# Designing a minibinder against a DUF4355 domain-containing protein

The starting design is an 89-residue minibinder with three helices, set against a DUF4355 domain-containing protein from Bacillota.

Target sequence: MTKQNPLTNEQILEHVFELADEAGMTPDEYVHKLNSDYEQVRLKDREGLPESVIAELETARSLKKEARNSRIRAEKDEGIRKEVENFKQSFPEVRPEEIPESVWEQVANGASLVHAYAYHLIRNNRDSEYASKVNEENSSRSTSKTGDGETEPFFTKEQVEAMSPKEVAKNYNHILRSISKWHI

Starting design: MSEKEKLEMAIESIENAKHFLNLAAKALKKGELKDAEAFLRNAKAHIEHAQEKLENTSDTPDMEEARLHLFAAMGRHMHLKMTLEEAMS

The binder's third helix lies along a largely nonpolar target surface that includes I80, V84, F87, P96, W104, V107 and A108. Its first helix rests against target E97 and E98, while binder E55 and E86 form salt bridges with target R73 and K88.

All structures and outcomes here are computed predictions of the interface, not measurements. Each step makes one change to the binder and compares it with the running best, initially the starting design.

## Step 1: A72->D

Problem: A72, in the third helix, packs against target V107 and A108. Is A72->D a predicted gain or loss for binding?

Solution: Seemingly a large loss. The variant has no reliable modelled placement. Aspartate probably pays heavily for burying its charge against nonpolar side chains.

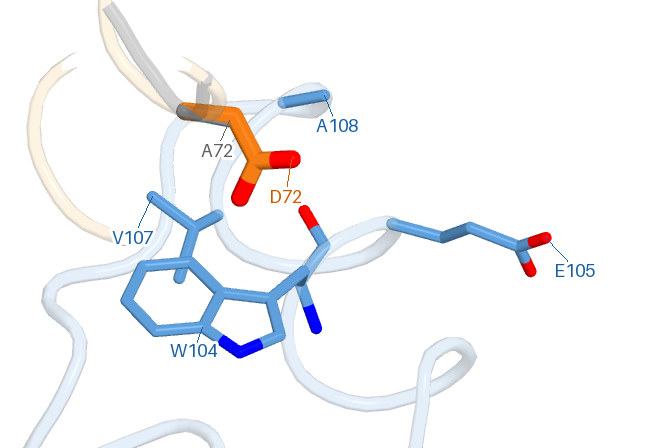
A72->D overlaid on the earlier pose near target W104, E105, V107 and A108, with the old side chain gray, the new one orange and target residues blue. These views use one predicted model apiece and draw its polar contacts as dashes; the description keeps to bonds found in a majority of the models.

## Step 2: H69->E

Problem: H69, in the third helix, rests on target A108. What would you expect H69->E to do to binding strength?

Solution: Probably weaken it, and the prediction settles on no dependable pose. A negative charge may be unwelcome near a target helix that already carries E101 and E105.

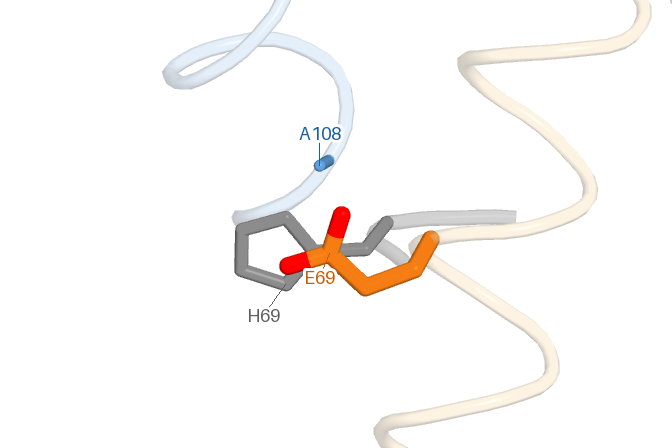
H69->E beside target A108.

## Step 3: H69->K

Problem: How is predicted binding affected by H69->K, which replaces the same histidine against target A108?

Solution: Very positively, and this becomes the running best. K69 only grazes A108, while binder M82 gains packing on target K88. Direct contacts explain little, but the contrast with glutamate suggests that positive charge suits this acidic neighborhood.

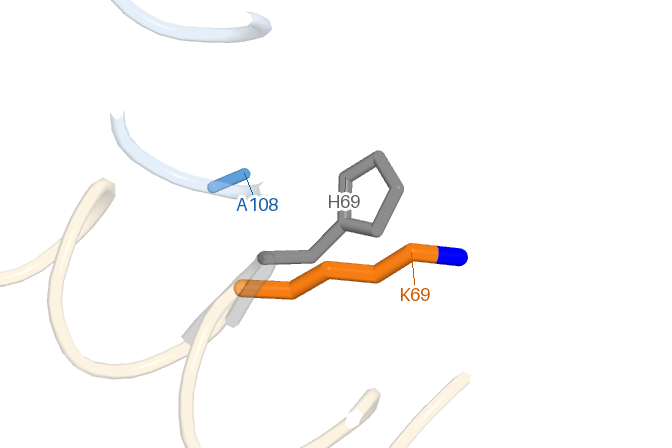
H69->K beside target A108.

## Step 4: T83->N

Problem: T83, late in the third helix, packs against target P96. Is T83->N a predicted gain or loss?

Solution: Seemingly neither, so the running best stands. Asparagine keeps the P96 contact and adds a hydrogen bond to target E97, which may merely replace bonds to water.

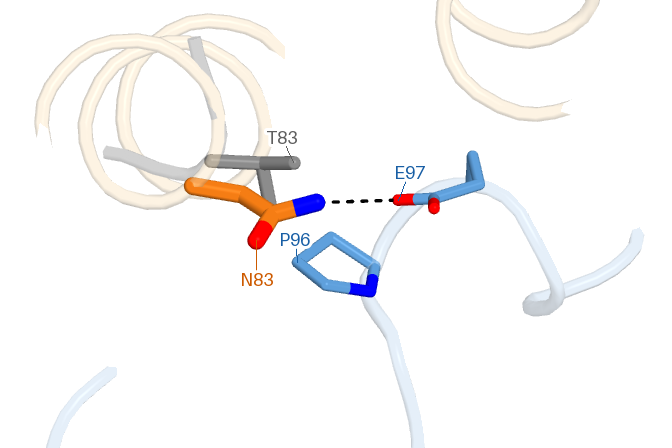
T83->N with target P96 and E97.

## Step 5: E55->Y

Problem: E55, in a binder loop, forms a salt bridge with target R73. What should E55->Y do to binding?

Solution: It is predicted to weaken it greatly. Tyrosine hydrogen-bonds to target R68 and packs on N69 and I72, while binder M78 and H79 gain contacts with target V84 and W104. These apparently cannot replace the lost charge pair.

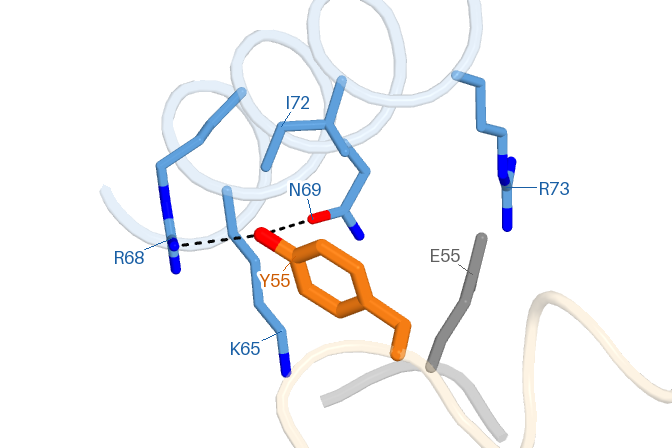
E55->Y among target K65, R68, N69, I72 and R73.

## Step 6: L80->P

Problem: L80, in the third helix, lies against target P96 and E97. How does L80->P affect modelled binding?

Solution: Very negatively, leaving no trustworthy pose. Proline lacks the backbone hydrogen that a helix needs, so it probably distorts the main binding helix.

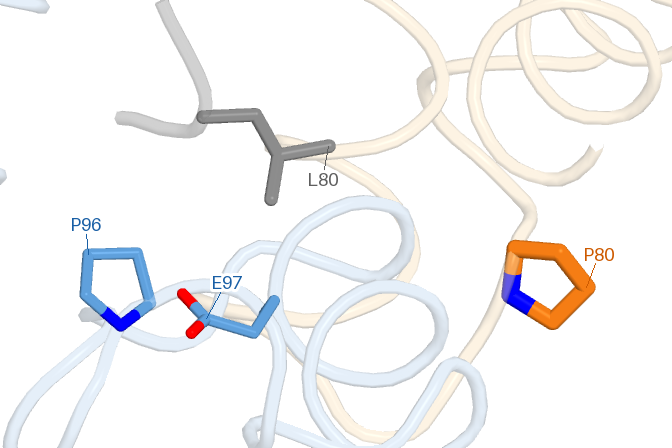
L80->P overlaid on the earlier pose near target P96 and E97.

## Step 7: E55->Q

Problem: E55 pairs with target R73 in the running best. Is E55->Q, similar in size but uncharged, a predicted gain or loss?

Solution: Seemingly a large loss. Glutamine hydrogen-bonds to and packs on target N69 instead, and binder M82 loses target V84. Both neutral replacements fare badly, suggesting that the negative charge matters here.

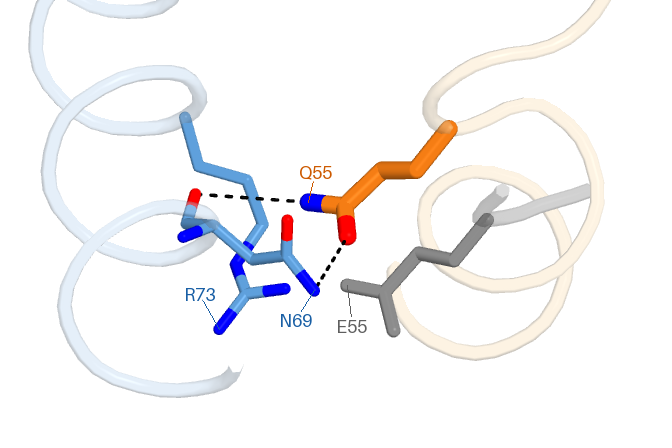
E55->Q with target N69 and R73.

## Step 8: G75->S

Problem: G75, midway along the third helix, only brushes target I80, V84 and W104. What would you expect of G75->S?

Solution: Probably stronger binding, and this becomes the running best, retaining K69. Serine lightly touches target I80, E83 and W104. Binder H79 gains target W104 and L113, and binder M78 trades target R81 for V84. Replacing flexible glycine may steady the helix and seat these neighbors better.

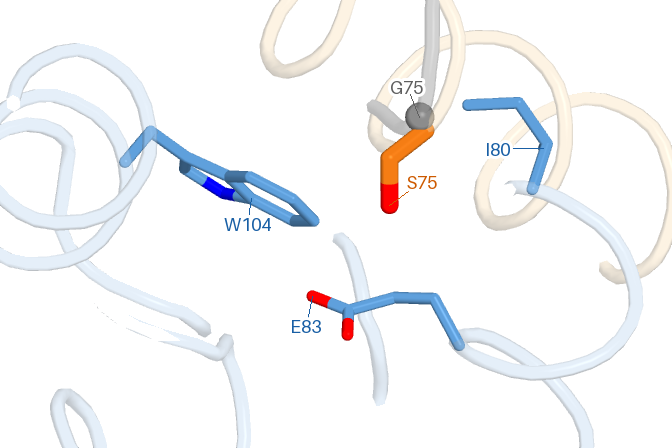
G75->S among target I80, E83 and W104.

## Step 9: K29->R

Problem: K29, in the first helix, packs on target E97 and E98. How does K29->R affect predicted binding?

Solution: Hardly at all, so lysine stays. Arginine keeps both contacts and adds a hydrogen bond to the E97 backbone. Either long, positive side chain seems to suit this acidic patch.

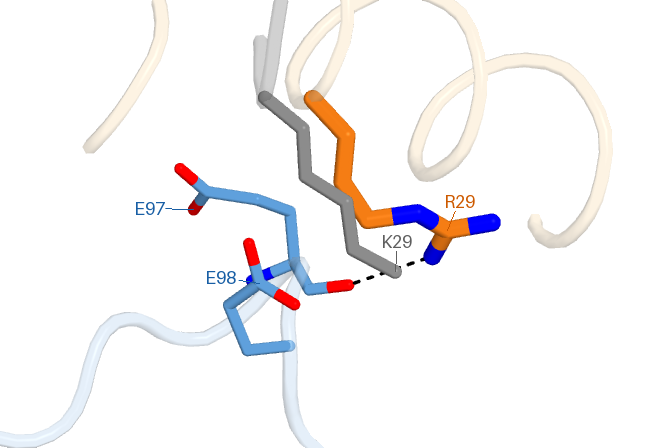
K29->R with target E97 and E98.

## Step 10: M78->R

Problem: M78, in the third helix, packs against target I80 and V84. Is M78->R a predicted gain or loss?

Solution: Seemingly a large loss. The binder shifts, and R78 finds no lasting partner. Binder L68, L80 and M82 lose target G110, P96 and K88, respectively. The nonpolar patch probably cannot accommodate arginine's charge.

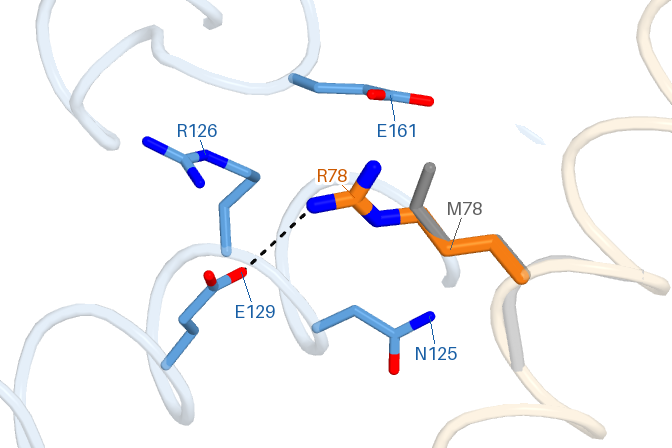
M78->R, with the earlier binder overlaid on the variant's pose, and target N125, R126, E129 and E161.

## Step 11: L68->K

Problem: L68, early in the third helix, rests on target G110. What should L68->K do to binding strength?

Solution: Probably next to nothing, so leucine stays. Lysine skims target V107, A108, N109 and G110. This position may be peripheral enough for the charge to remain in water.

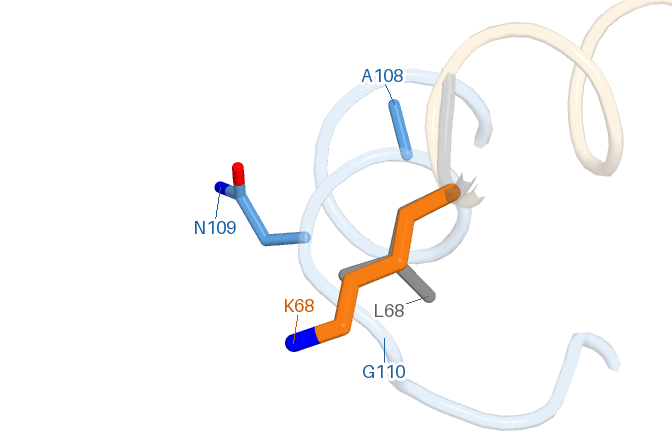
L68->K, with the earlier binder overlaid on the variant's pose, near target A108, N109 and G110.

## Step 12: N22->K

Problem: N22, in the first helix, hydrogen-bonds to target E101. How does N22->K affect modelled binding?

Solution: It doesn't, really, and the change is dropped. Lysine packs on E101, while binder R76 gains a salt bridge to that glutamate. The new interactions may simply offset the lost bond.

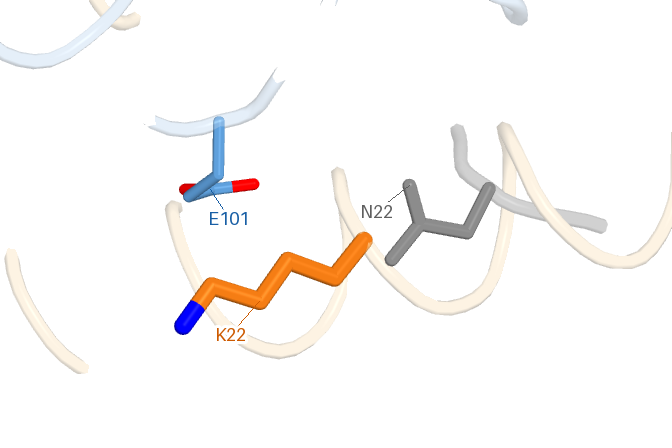
N22->K beside target E101.

## Step 13: R67->K

Problem: R67, in the third helix, has no consistent contact with the target. Is R67->K a predicted gain or loss?

Solution: Seemingly a wash, so arginine stays. Lysine finds no regular partner either, and keeping the same charge probably leaves the interface undisturbed.

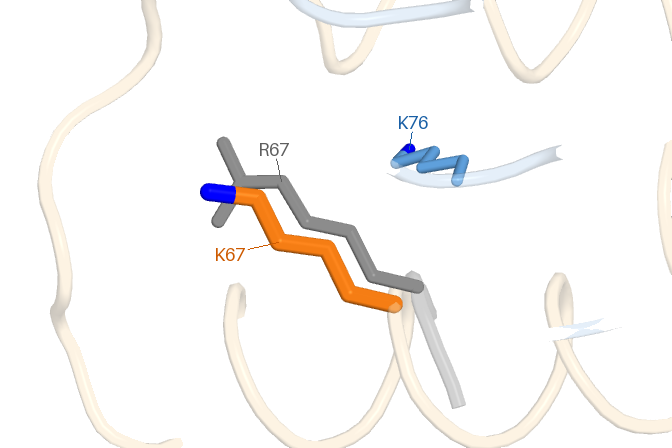
R67->K with target K76.

## Step 14: T83->N

Problem: With S75 in place, T83 only grazes target P96 and E97. What would you expect T83->N to do now?

Solution: Probably little to binding, and threonine stays. Asparagine again packs on P96 and hydrogen-bonds to E97. Binder M74 gains target K76 while binder M82 loses target K88, so the differences may cancel.

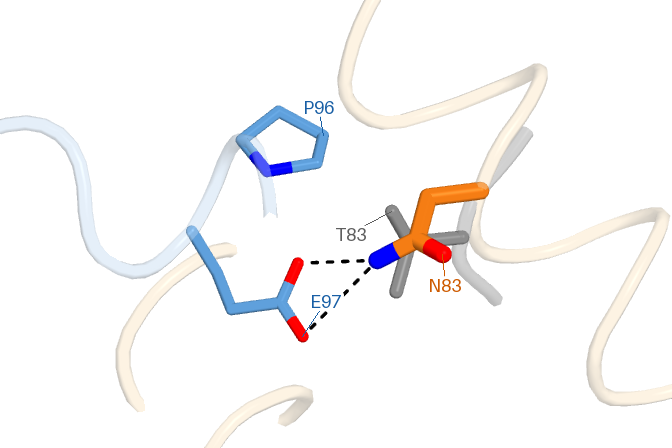
T83->N in the S75 design, with target P96 and E97.

## Step 15: E48->W

Problem: E48, in the second helix, makes only glancing contact with target R73. How does E48->W affect predicted binding?

Solution: Scarcely, and it is not kept. Tryptophan makes no sustained contact, and binder M82 loses target K88. The large ring probably has no surface within reach to cover.

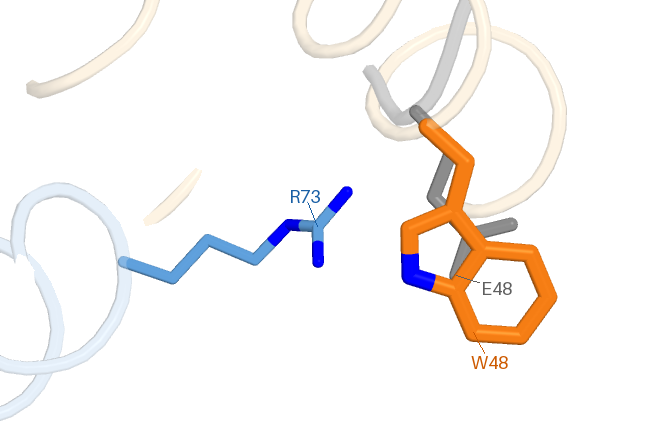
E48->W with target R73.

## Step 16: Q51->T

Problem: Q51, in the second helix, lightly touches target R73. Is Q51->T a predicted gain or loss?

Solution: Seemingly neither, so the running best stands. Threonine touches R73 just as lightly, suggesting that little depends on this side chain.

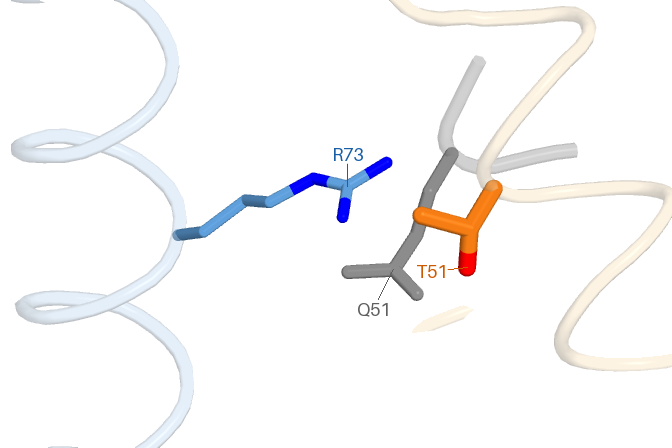
Q51->T beside target R73.

## Step 17: Q51->D

Problem: What would you expect from Q51->D, which puts an acid in place of the glutamine brushing target R73?

Solution: Probably no real difference in binding, and glutamine stays. Aspartate forms a salt bridge with target K76, but water may screen such a peripheral pair.

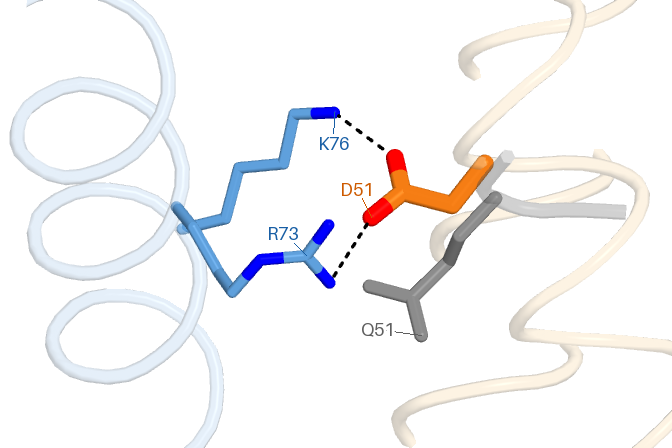
Q51->D with target R73 and K76.

## Step 18: S75->R

Problem: S75, in the third helix, sits lightly against target I80, E83 and W104. How does S75->R affect modelled binding?

Solution: Not appreciably, so serine stays. Arginine packs on target I80 and E83, forming a salt bridge with the latter. Binder K44 pairs with target D77 and binder M78 regains target R81, but binder F71 loses target V107. The gains may be offset by that lost packing.

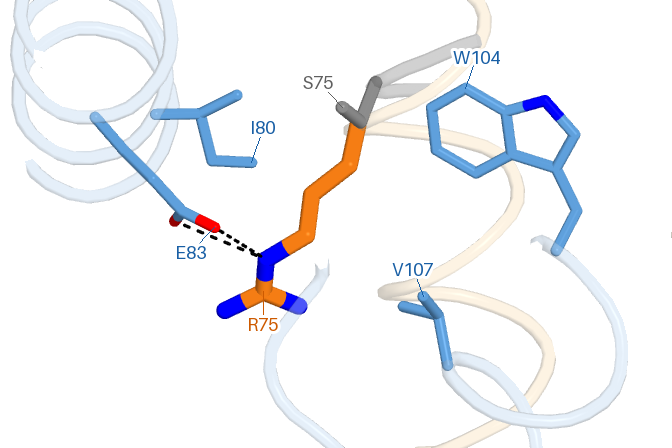
S75->R among target I80, E83, W104 and V107.

## What this target wants from a binder

The overall best design carries H69->K + G75->S. It has a confidently modelled interface and is predicted to bind far better than the start.

Final design: MSEKEKLEMAIESIENAKHFLNLAAKALKKGELKDAEAFLRNAKAHIEHAQEKLENTSDTPDMEEARLKLFAAMSRHMHLKMTLEEAMS

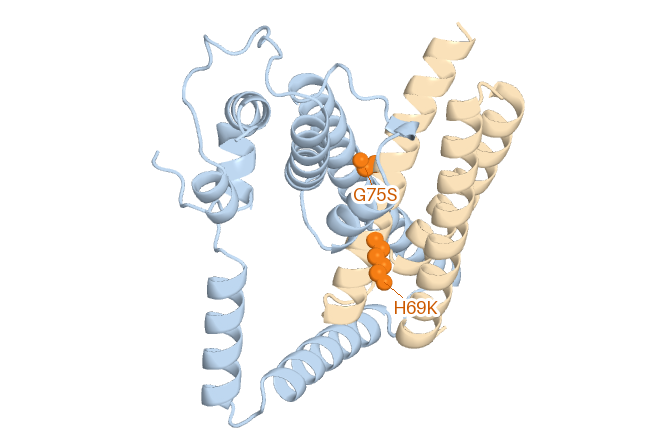
The whole final complex, with the target pale blue, the binder pale orange and side chains that differ from the start as orange spheres.

The predictions favor an unbroken third helix with a largely nonpolar face. Binder F71, M74 and M78 cover target I80, M78 and M82 meet V84, and A72 fits against V107 and A108. Binder H79 reaches target V84, F87, P96, W104 and L113, while L80 rests on P96 and E97. Of these binder positions, only 72, 78 and 80 were varied.

The predictions also favor lysine at binder position 69 and serine over glycine at 75, where arginine does about as well. An acid is preferred at 55, although its salt bridge with target R73 is not among the final model's main contacts. There, neighboring binder N56 hydrogen-bonds to target R68 and N69, and binder K18, N22 and K29 meet target E105, E101 and E97/E98, respectively.

The computed outcomes argue against acids at binder positions 69 and 72, arginine at 78, proline at 80 and neutral replacements at 55. Extra hydrogen bonds or salt bridges around the rim bring no clear predicted benefit.